The target is a type-4 uracil-DNA glycosylase from Methanocella: MDPDLERMVELLNEIDDILCCPRCDLALSRTKVVVGSGPLDARIVLIGEAPGRNEDEKGEPFVGAAGRNLDALLEKSGIQRRDVYITNVVKCRPPGNRPPRACEIEACHPYLQRQLEAISPKIIVLMGRTAAEAMLERKVNLGKEHGTVIEKGGIKYMITYHPAAMIYNQWLGDTIAGDFKKVSALLLEG

The starting binder is a nanobody: QVKLQQSGGGLVQPGGSLRLSCAASESNLIILSAGWYRQAPGNQRELVATIDILDDTEYADSVKGRFTISRDNAKNTVYLQMNNLEPGDTAVYYCNLWLPIGIDDIEEYWGQGTQVTVSS

Backbone model:
């Protein structure tokens, strides 16, 4: 097991046995818990929605179709995937790759809070409406708010679309790439 | 407004077959994820089958090899073909669709339920 992952698992086990977590009904259908990946001293954290089929099988975030879209976006913006921490608002795959329900997000939320406390990033990228609403605790209009930066508690939050949305909206690629280039610019300012 | 209309169901003898349908009221929508659930009296609702945007399917162990989920994108319709039915399959069946109503704005919809009764 990756040392950073092993350390994060230890921290999350203070809440509940994360790798065998029973906190919501997603435990009944998942294969593996997908905690996250990346260095615990990352300056950037990317937060998505939920694991898909490939992520569930491998126990790693963003390794399927949406993951390949994310890789391309990071490459175009000059961000190395190995330097960022990647996770989701829920750590278990919803059956049929459906979005997570509100009760599932709420049950899983303590893990996300602990991850962010442990990493203490400078920049958090909220990928999609689910992640944005979970973190900002309000409704979000992505059409109006993507690419905006919200500063809260010394952390910069960037709102963008989820890379999975490119599967059914091919034209979004340039839009999301533009948002990630703003993330690169913010990182250089610090 | 999007509404789901279920059809099919009814009374059937053990070993028989039924096909359930679930149609969305609007065309030109993408079904990102669909599922069939069932609920027998006194039980909690259980997941039976799912199909995602890539046509990957999953089934509860109790129905594998007997039930098939499929879809017809042109009709915005999801089907559950149920073969070799058993008394234990008696339940109200619900379809569940996740549909984009905007860019990265996905909403959950449930059908009204369809009774399936398997008796000798």

The site includes a target loop carrying Pro95, Gly96 and Pro99, arginines such as Arg53, Arg101 and Arg129, and the helical residues Leu142 and Tyr168. Numbering runs sequentially along each chain, without an antibody scheme. All structures and outcomes here are computed predictions, so real binding may differ. Each trial mutates the parent, the best design so far.

Q: Is p.Asp105Tyr predicted to give a stronger binder, a weaker binder, or no change?

A: No real change, so the parent stays. In CDR3, the aspartate's salt bridge to target Arg129 gives way to tyrosine packing against the same arginine. One interaction may roughly compensate for the other.

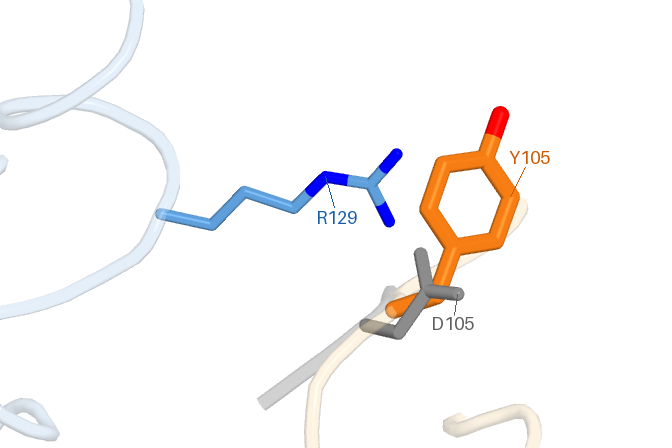
Binder p.Asp105Tyr beside target Arg129, with the old side chain gray, the new one orange and target residues blue. The close-ups each come from a single predicted structure, whose polar contacts are dashed; the text counts only contacts that most of the models share.

Q: Would you expect p.Ile30Thr to loosen this binder's hold?

A: No, the predicted hold is about the same, and the parent stays. This CDR1 isoleucine rests against target Tyr168, whereas the smaller, more polar threonine makes no lasting contact. That packing probably contributes little.

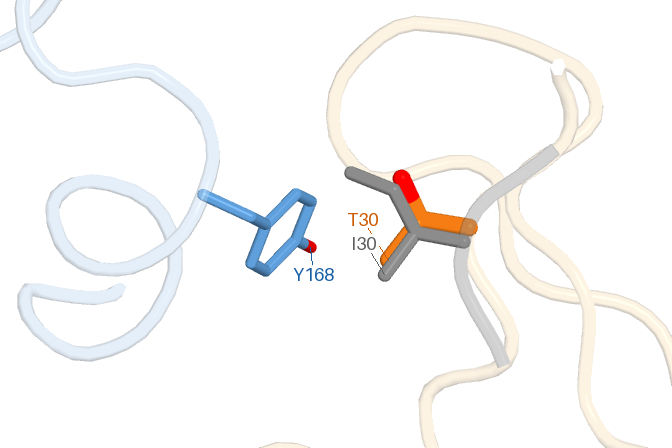
Binder p.Ile30Thr beside target Tyr168.

Q: Verdict on p.Ile53Thr with p.Asn96Arg?

A: Highly detrimental in the prediction, and both are dropped. In the parent, CDR2 Ile53 lies against target Tyr168, and CDR3 Asn96 grazes target Arg101. The variant cannot be placed reliably on the target. Lost hydrophobic packing or a new positive charge near that arginine could be responsible.

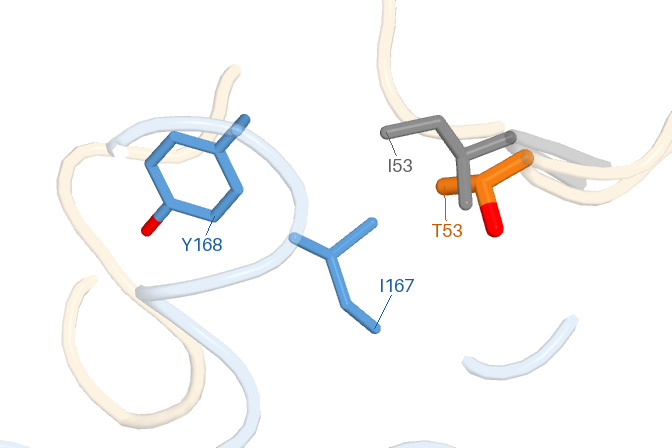
Binder p.Ile53Thr overlaid on the parent's pose, with target Ile167 and Tyr168.

Q: Is the variant with p.Thr50Ala and p.Asp56Phe a weaker or stronger partner?

A: Stronger, the prediction suggests, and it becomes the parent. In CDR2, Ala50 keeps threonine's contact with target Pro95 but not Gly96, while Phe56 replaces a salt bridge to target Arg53 with packing. Binder Asp52 now touches target Gly96 but loses its hydrogen bond to target Asn97, and binder Glu58 reaches target Pro95. A smaller side chain may let that loop settle closer, and aromatic rings pair well with arginine, but neither mutation is tested alone.

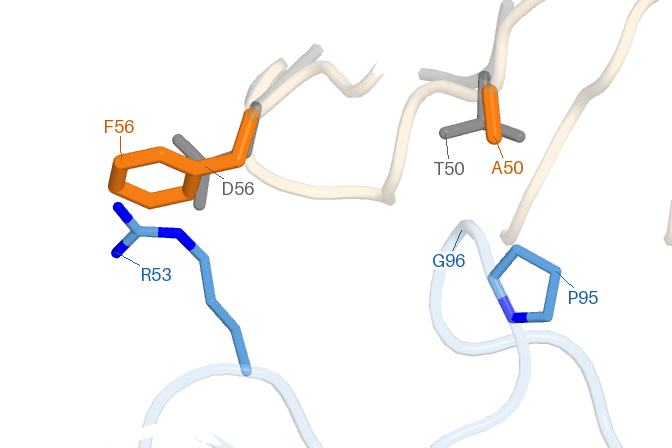
Binder p.Thr50Ala and p.Asp56Phe with target Arg53, Pro95 and Gly96.

Q: Does p.Ser33Thr with p.Asp104Glu strengthen the binder's hold?

A: No, predicted binding gets far weaker, and the parent stays. Like serine, CDR1 Thr33 hydrogen-bonds to the target's Gly96 backbone and touches its Arg98. CDR3 Glu104 keeps aspartate's contact with target Leu142, adding hydrogen bonds to target Arg129 and His162 and further packing. Binder Ala50 loses target Pro95, but the contacts do not readily explain so large a drop.

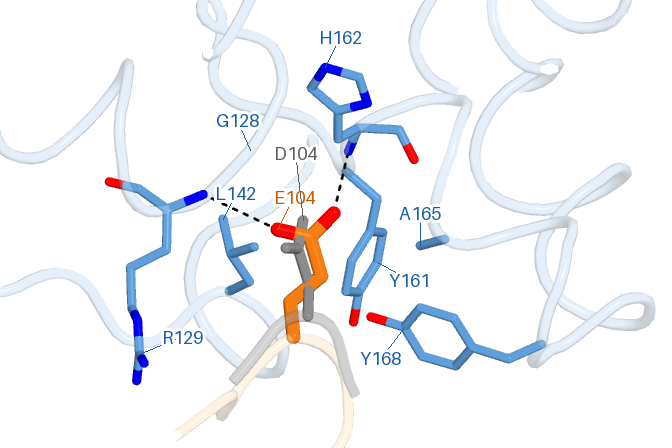
Binder p.Asp104Glu among target residues including Arg129, Leu142, Tyr161, His162 and Ala165.

Q: Where does p.Phe56His with p.Glu108Asp belong: stronger binder, weaker binder, or no change?

A: Weaker binder, as modelled, so neither is kept. His56 still lies against target Arg53, and CDR3 Asp108 retains the salt bridge to target Arg101, while binder Leu32 loses target Tyr168. A more polar ring or a shorter acid may serve these contacts less well.

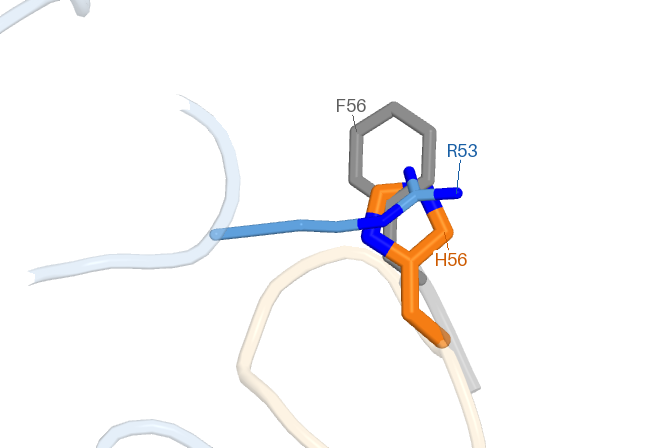
Binder p.Phe56His beside target Arg53.

Q: Would you expect p.Ile51Val to loosen the hold?

A: No, the computed hold is essentially unchanged, and the parent stays. Either residue at this CDR2 position only brushes target Gly96, so trimming one carbon plausibly matters little to the interface.

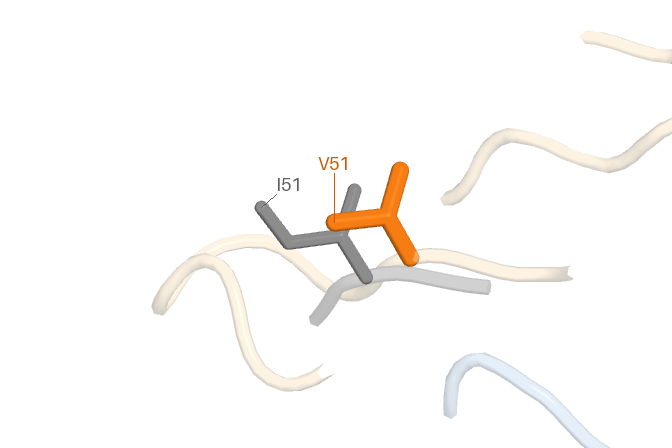
Binder p.Ile51Val, with no target residue near enough to draw.

Q: Verdict on p.Phe56Val with p.Asp105Glu?

A: Neutral in the prediction, and neither is carried forward. Valine takes over phenylalanine's packing against target Arg53. Glu105 only skims target Arg129, losing aspartate's salt bridge, while binder Asp52 gains one with target Arg53. A ring at binder position 56 may be dispensable, although opposing effects could be cancelling.

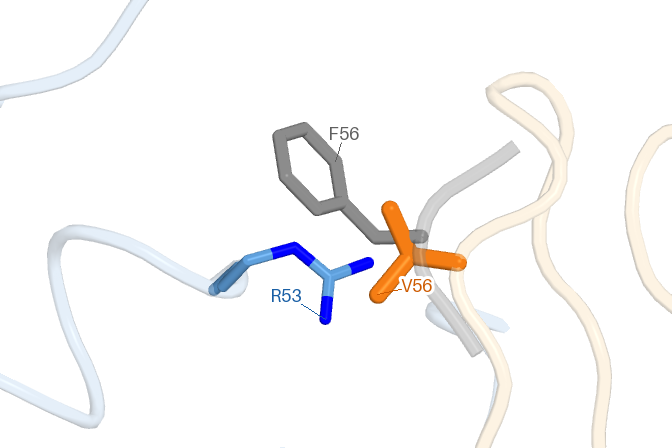
Binder p.Phe56Val beside target Arg53.

Q: Is the variant with p.Asp105His and p.Glu107Pro a weaker or stronger partner?

A: Far weaker, by prediction, and it is set aside. The parent's Asp105 forms a salt bridge with target Arg129, which its Glu107 lightly touches. The variant has no dependable bound arrangement. Removing two acids near an arginine may cost attraction, and proline may distort the CDR3 backbone.

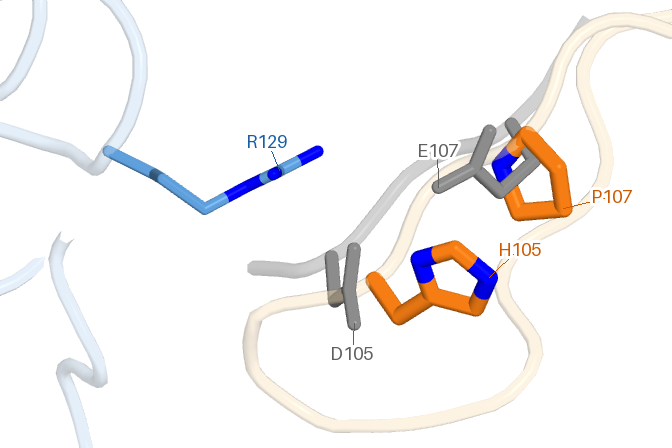
Binder p.Asp105His and p.Glu107Pro overlaid on the parent's pose, with target Arg129.

Q: Does p.Ala50Glu strengthen how the binder holds on?

A: No, modelled binding gets much weaker, so alanine stays. Ala50 sits against target Pro95, whereas the glutamate variant cannot be positioned with confidence. A spot that accepts alanine or threonine probably lacks the room or polar partners for a long, charged side chain.

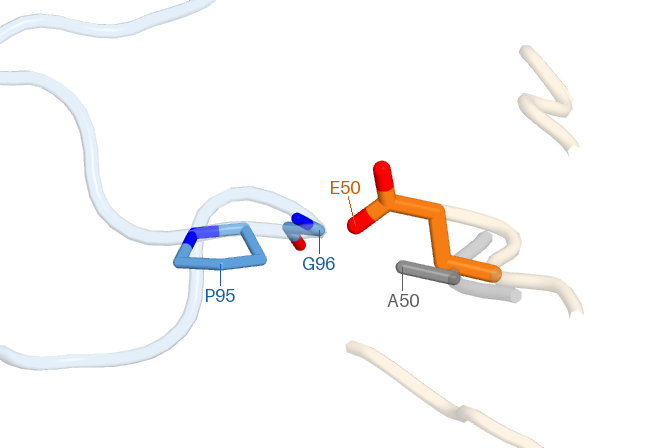
Binder p.Ala50Glu with target Pro95 and Gly96.

Q: How would you sort p.Asp105Tyr with p.Ile106Tyr: stronger binder, weaker binder, or no change?

A: Stronger binder, as predicted, and this becomes the parent. Tyr105 trades the salt bridge to target Arg129 for packing on that residue and target Leu142, plus hydrogen bonds to the target backbone at Val140 and Leu142. Its CDR3 neighbour Tyr106 rests on target Pro99, which isoleucine only grazes. Binder Leu32 shifts from target Tyr168 to Pro99. Since p.Asp105Tyr alone is neutral in the starting design, the gain may come from Tyr106, from cooperation between the tyrosines, or from their different parent.

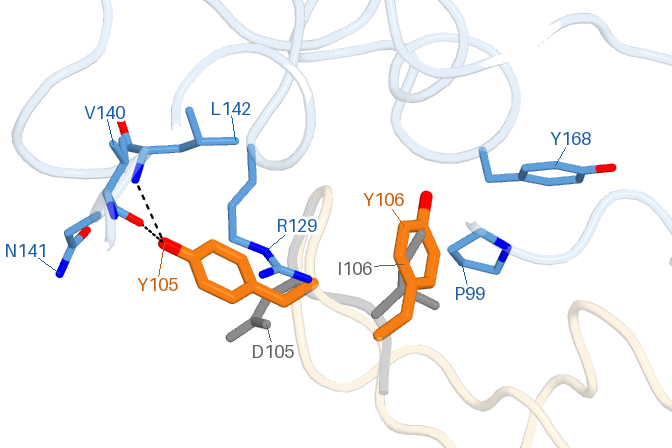
Binder p.Asp105Tyr and p.Ile106Tyr with target residues including Pro99, Arg129, Val140 and Leu142.

Q: Would you expect p.Asp52Met with p.Tyr106Phe to loosen the hold?

A: Yes, the predicted hold loosens greatly, and both are dropped. In the parent, CDR2 Asp52 forms a salt bridge with target Arg93 and touches target Gly96 and Asn97, while Tyr106 meets target Pro99. No trustworthy placement emerges for the variant. Losing the acid is a plausible cause, but the missing tyrosine hydroxyl cannot be excluded.

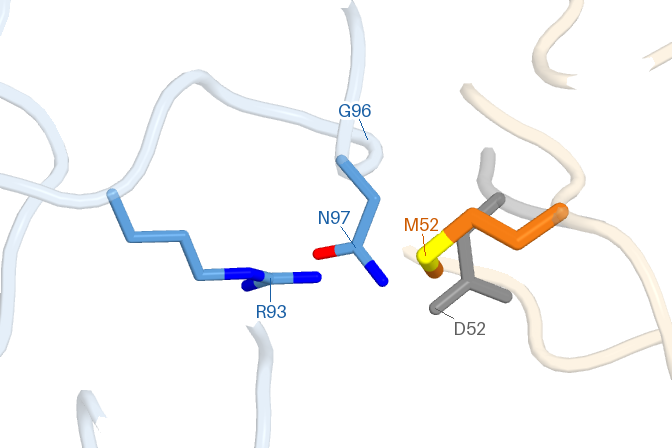
Binder p.Asp52Met with target Arg93, Gly96 and Asn97.

Q: Verdict on p.Ile101Leu?

A: Neutral, as computed, so the parent stays. Neither isomer makes a persistent target contact from this CDR3 position. Binder Tyr105 loses its hydrogen bonds to the target backbone, which suggests they are not essential.

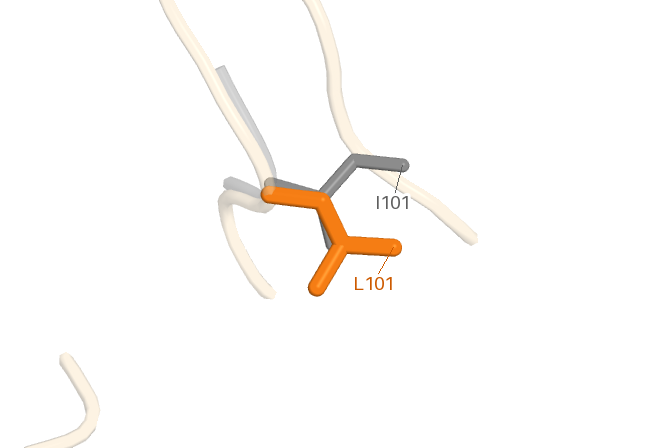
Binder p.Ile101Leu, with no target residue near enough to draw.

Q: Is the variant with p.Ser33Asn and p.Tyr105Arg a weaker or stronger partner?

A: Much weaker, the prediction suggests, and neither is kept. Asn33 preserves serine's contacts with target Gly96 and Arg98, though binder Leu32, Ala50 and Asp52 rearrange theirs. Arg105 loses tyrosine's contacts with target Val140 and Leu142 and puts a positive charge against target Arg129. Repulsion is a likely contributor, but Asn33 may share the blame.

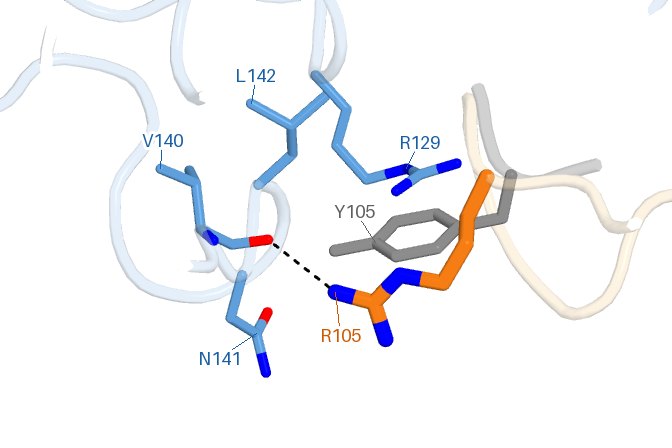
Binder p.Tyr105Arg with target Arg129, Val140, Asn141 and Leu142.

Q: Does p.Leu32Ala strengthen the binder's hold?

A: Yes, it strengthens predicted binding and is kept. In CDR1, leucine leans on target Pro99, whereas alanine just brushes target Gly96. Binder Trp98 gains packing against target Arg101, and binder Ile103 against target Asn169. Removing bulk may let CDR3 seat better, even though binder Asp104 now approaches the like-charged target Glu49.

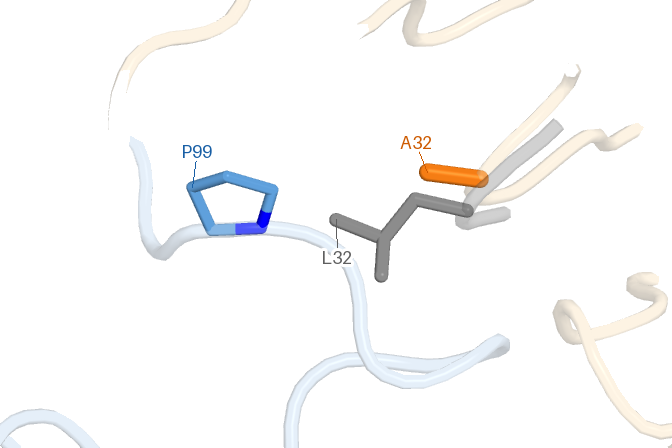
Binder p.Leu32Ala beside target Pro99.

The best design overall carries p.Leu32Ala, p.Thr50Ala, p.Asp56Phe, p.Asp105Tyr and p.Ile106Tyr. It is predicted to be far better than the start, with a confidently modelled interface.

Its sequence is: QVKLQQSGGGLVQPGGSLRLSCAASESNLIIASAGWYRQAPGNQRELVAAIDILDFTEYADSVKGRFTISRDNAKNTVYLQMNNLEPGDTAVYYCNLWLPIGIDYYEEYWGQGTQVTVSS

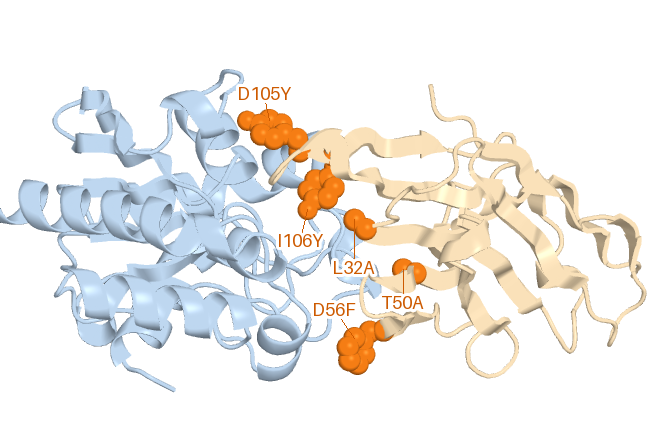
The final complex, with the target pale blue, the binder pale orange and side chains that differ from the start as orange spheres.

The predictions favor small binder residues beside the target's Pro95–Pro99 loop: alanine at 32 and 50, and probably serine at 33. Around them they favor larger packing groups, with binder Trp98 and Tyr106 on target Pro99, binder Tyr105 on target Arg129 and Leu142, and binder Ile103 on target Tyr161 and Leu172. A hydrophobic residue at binder position 56 appears to suit target Arg53. Binder Glu58 and Glu108 supply salt bridges to target Arg93 and Arg101, respectively. Binder positions 58, 98 and 103 are never varied, so their roles rest on modelled contacts alone.

The clearest thing to avoid is glutamate at binder position 50. Paired mutations also argue, less directly, against arginine at binder positions 96 or 105, which face target arginines, and against proline at 107 or replacing Asp52, Ile53 or Asp104.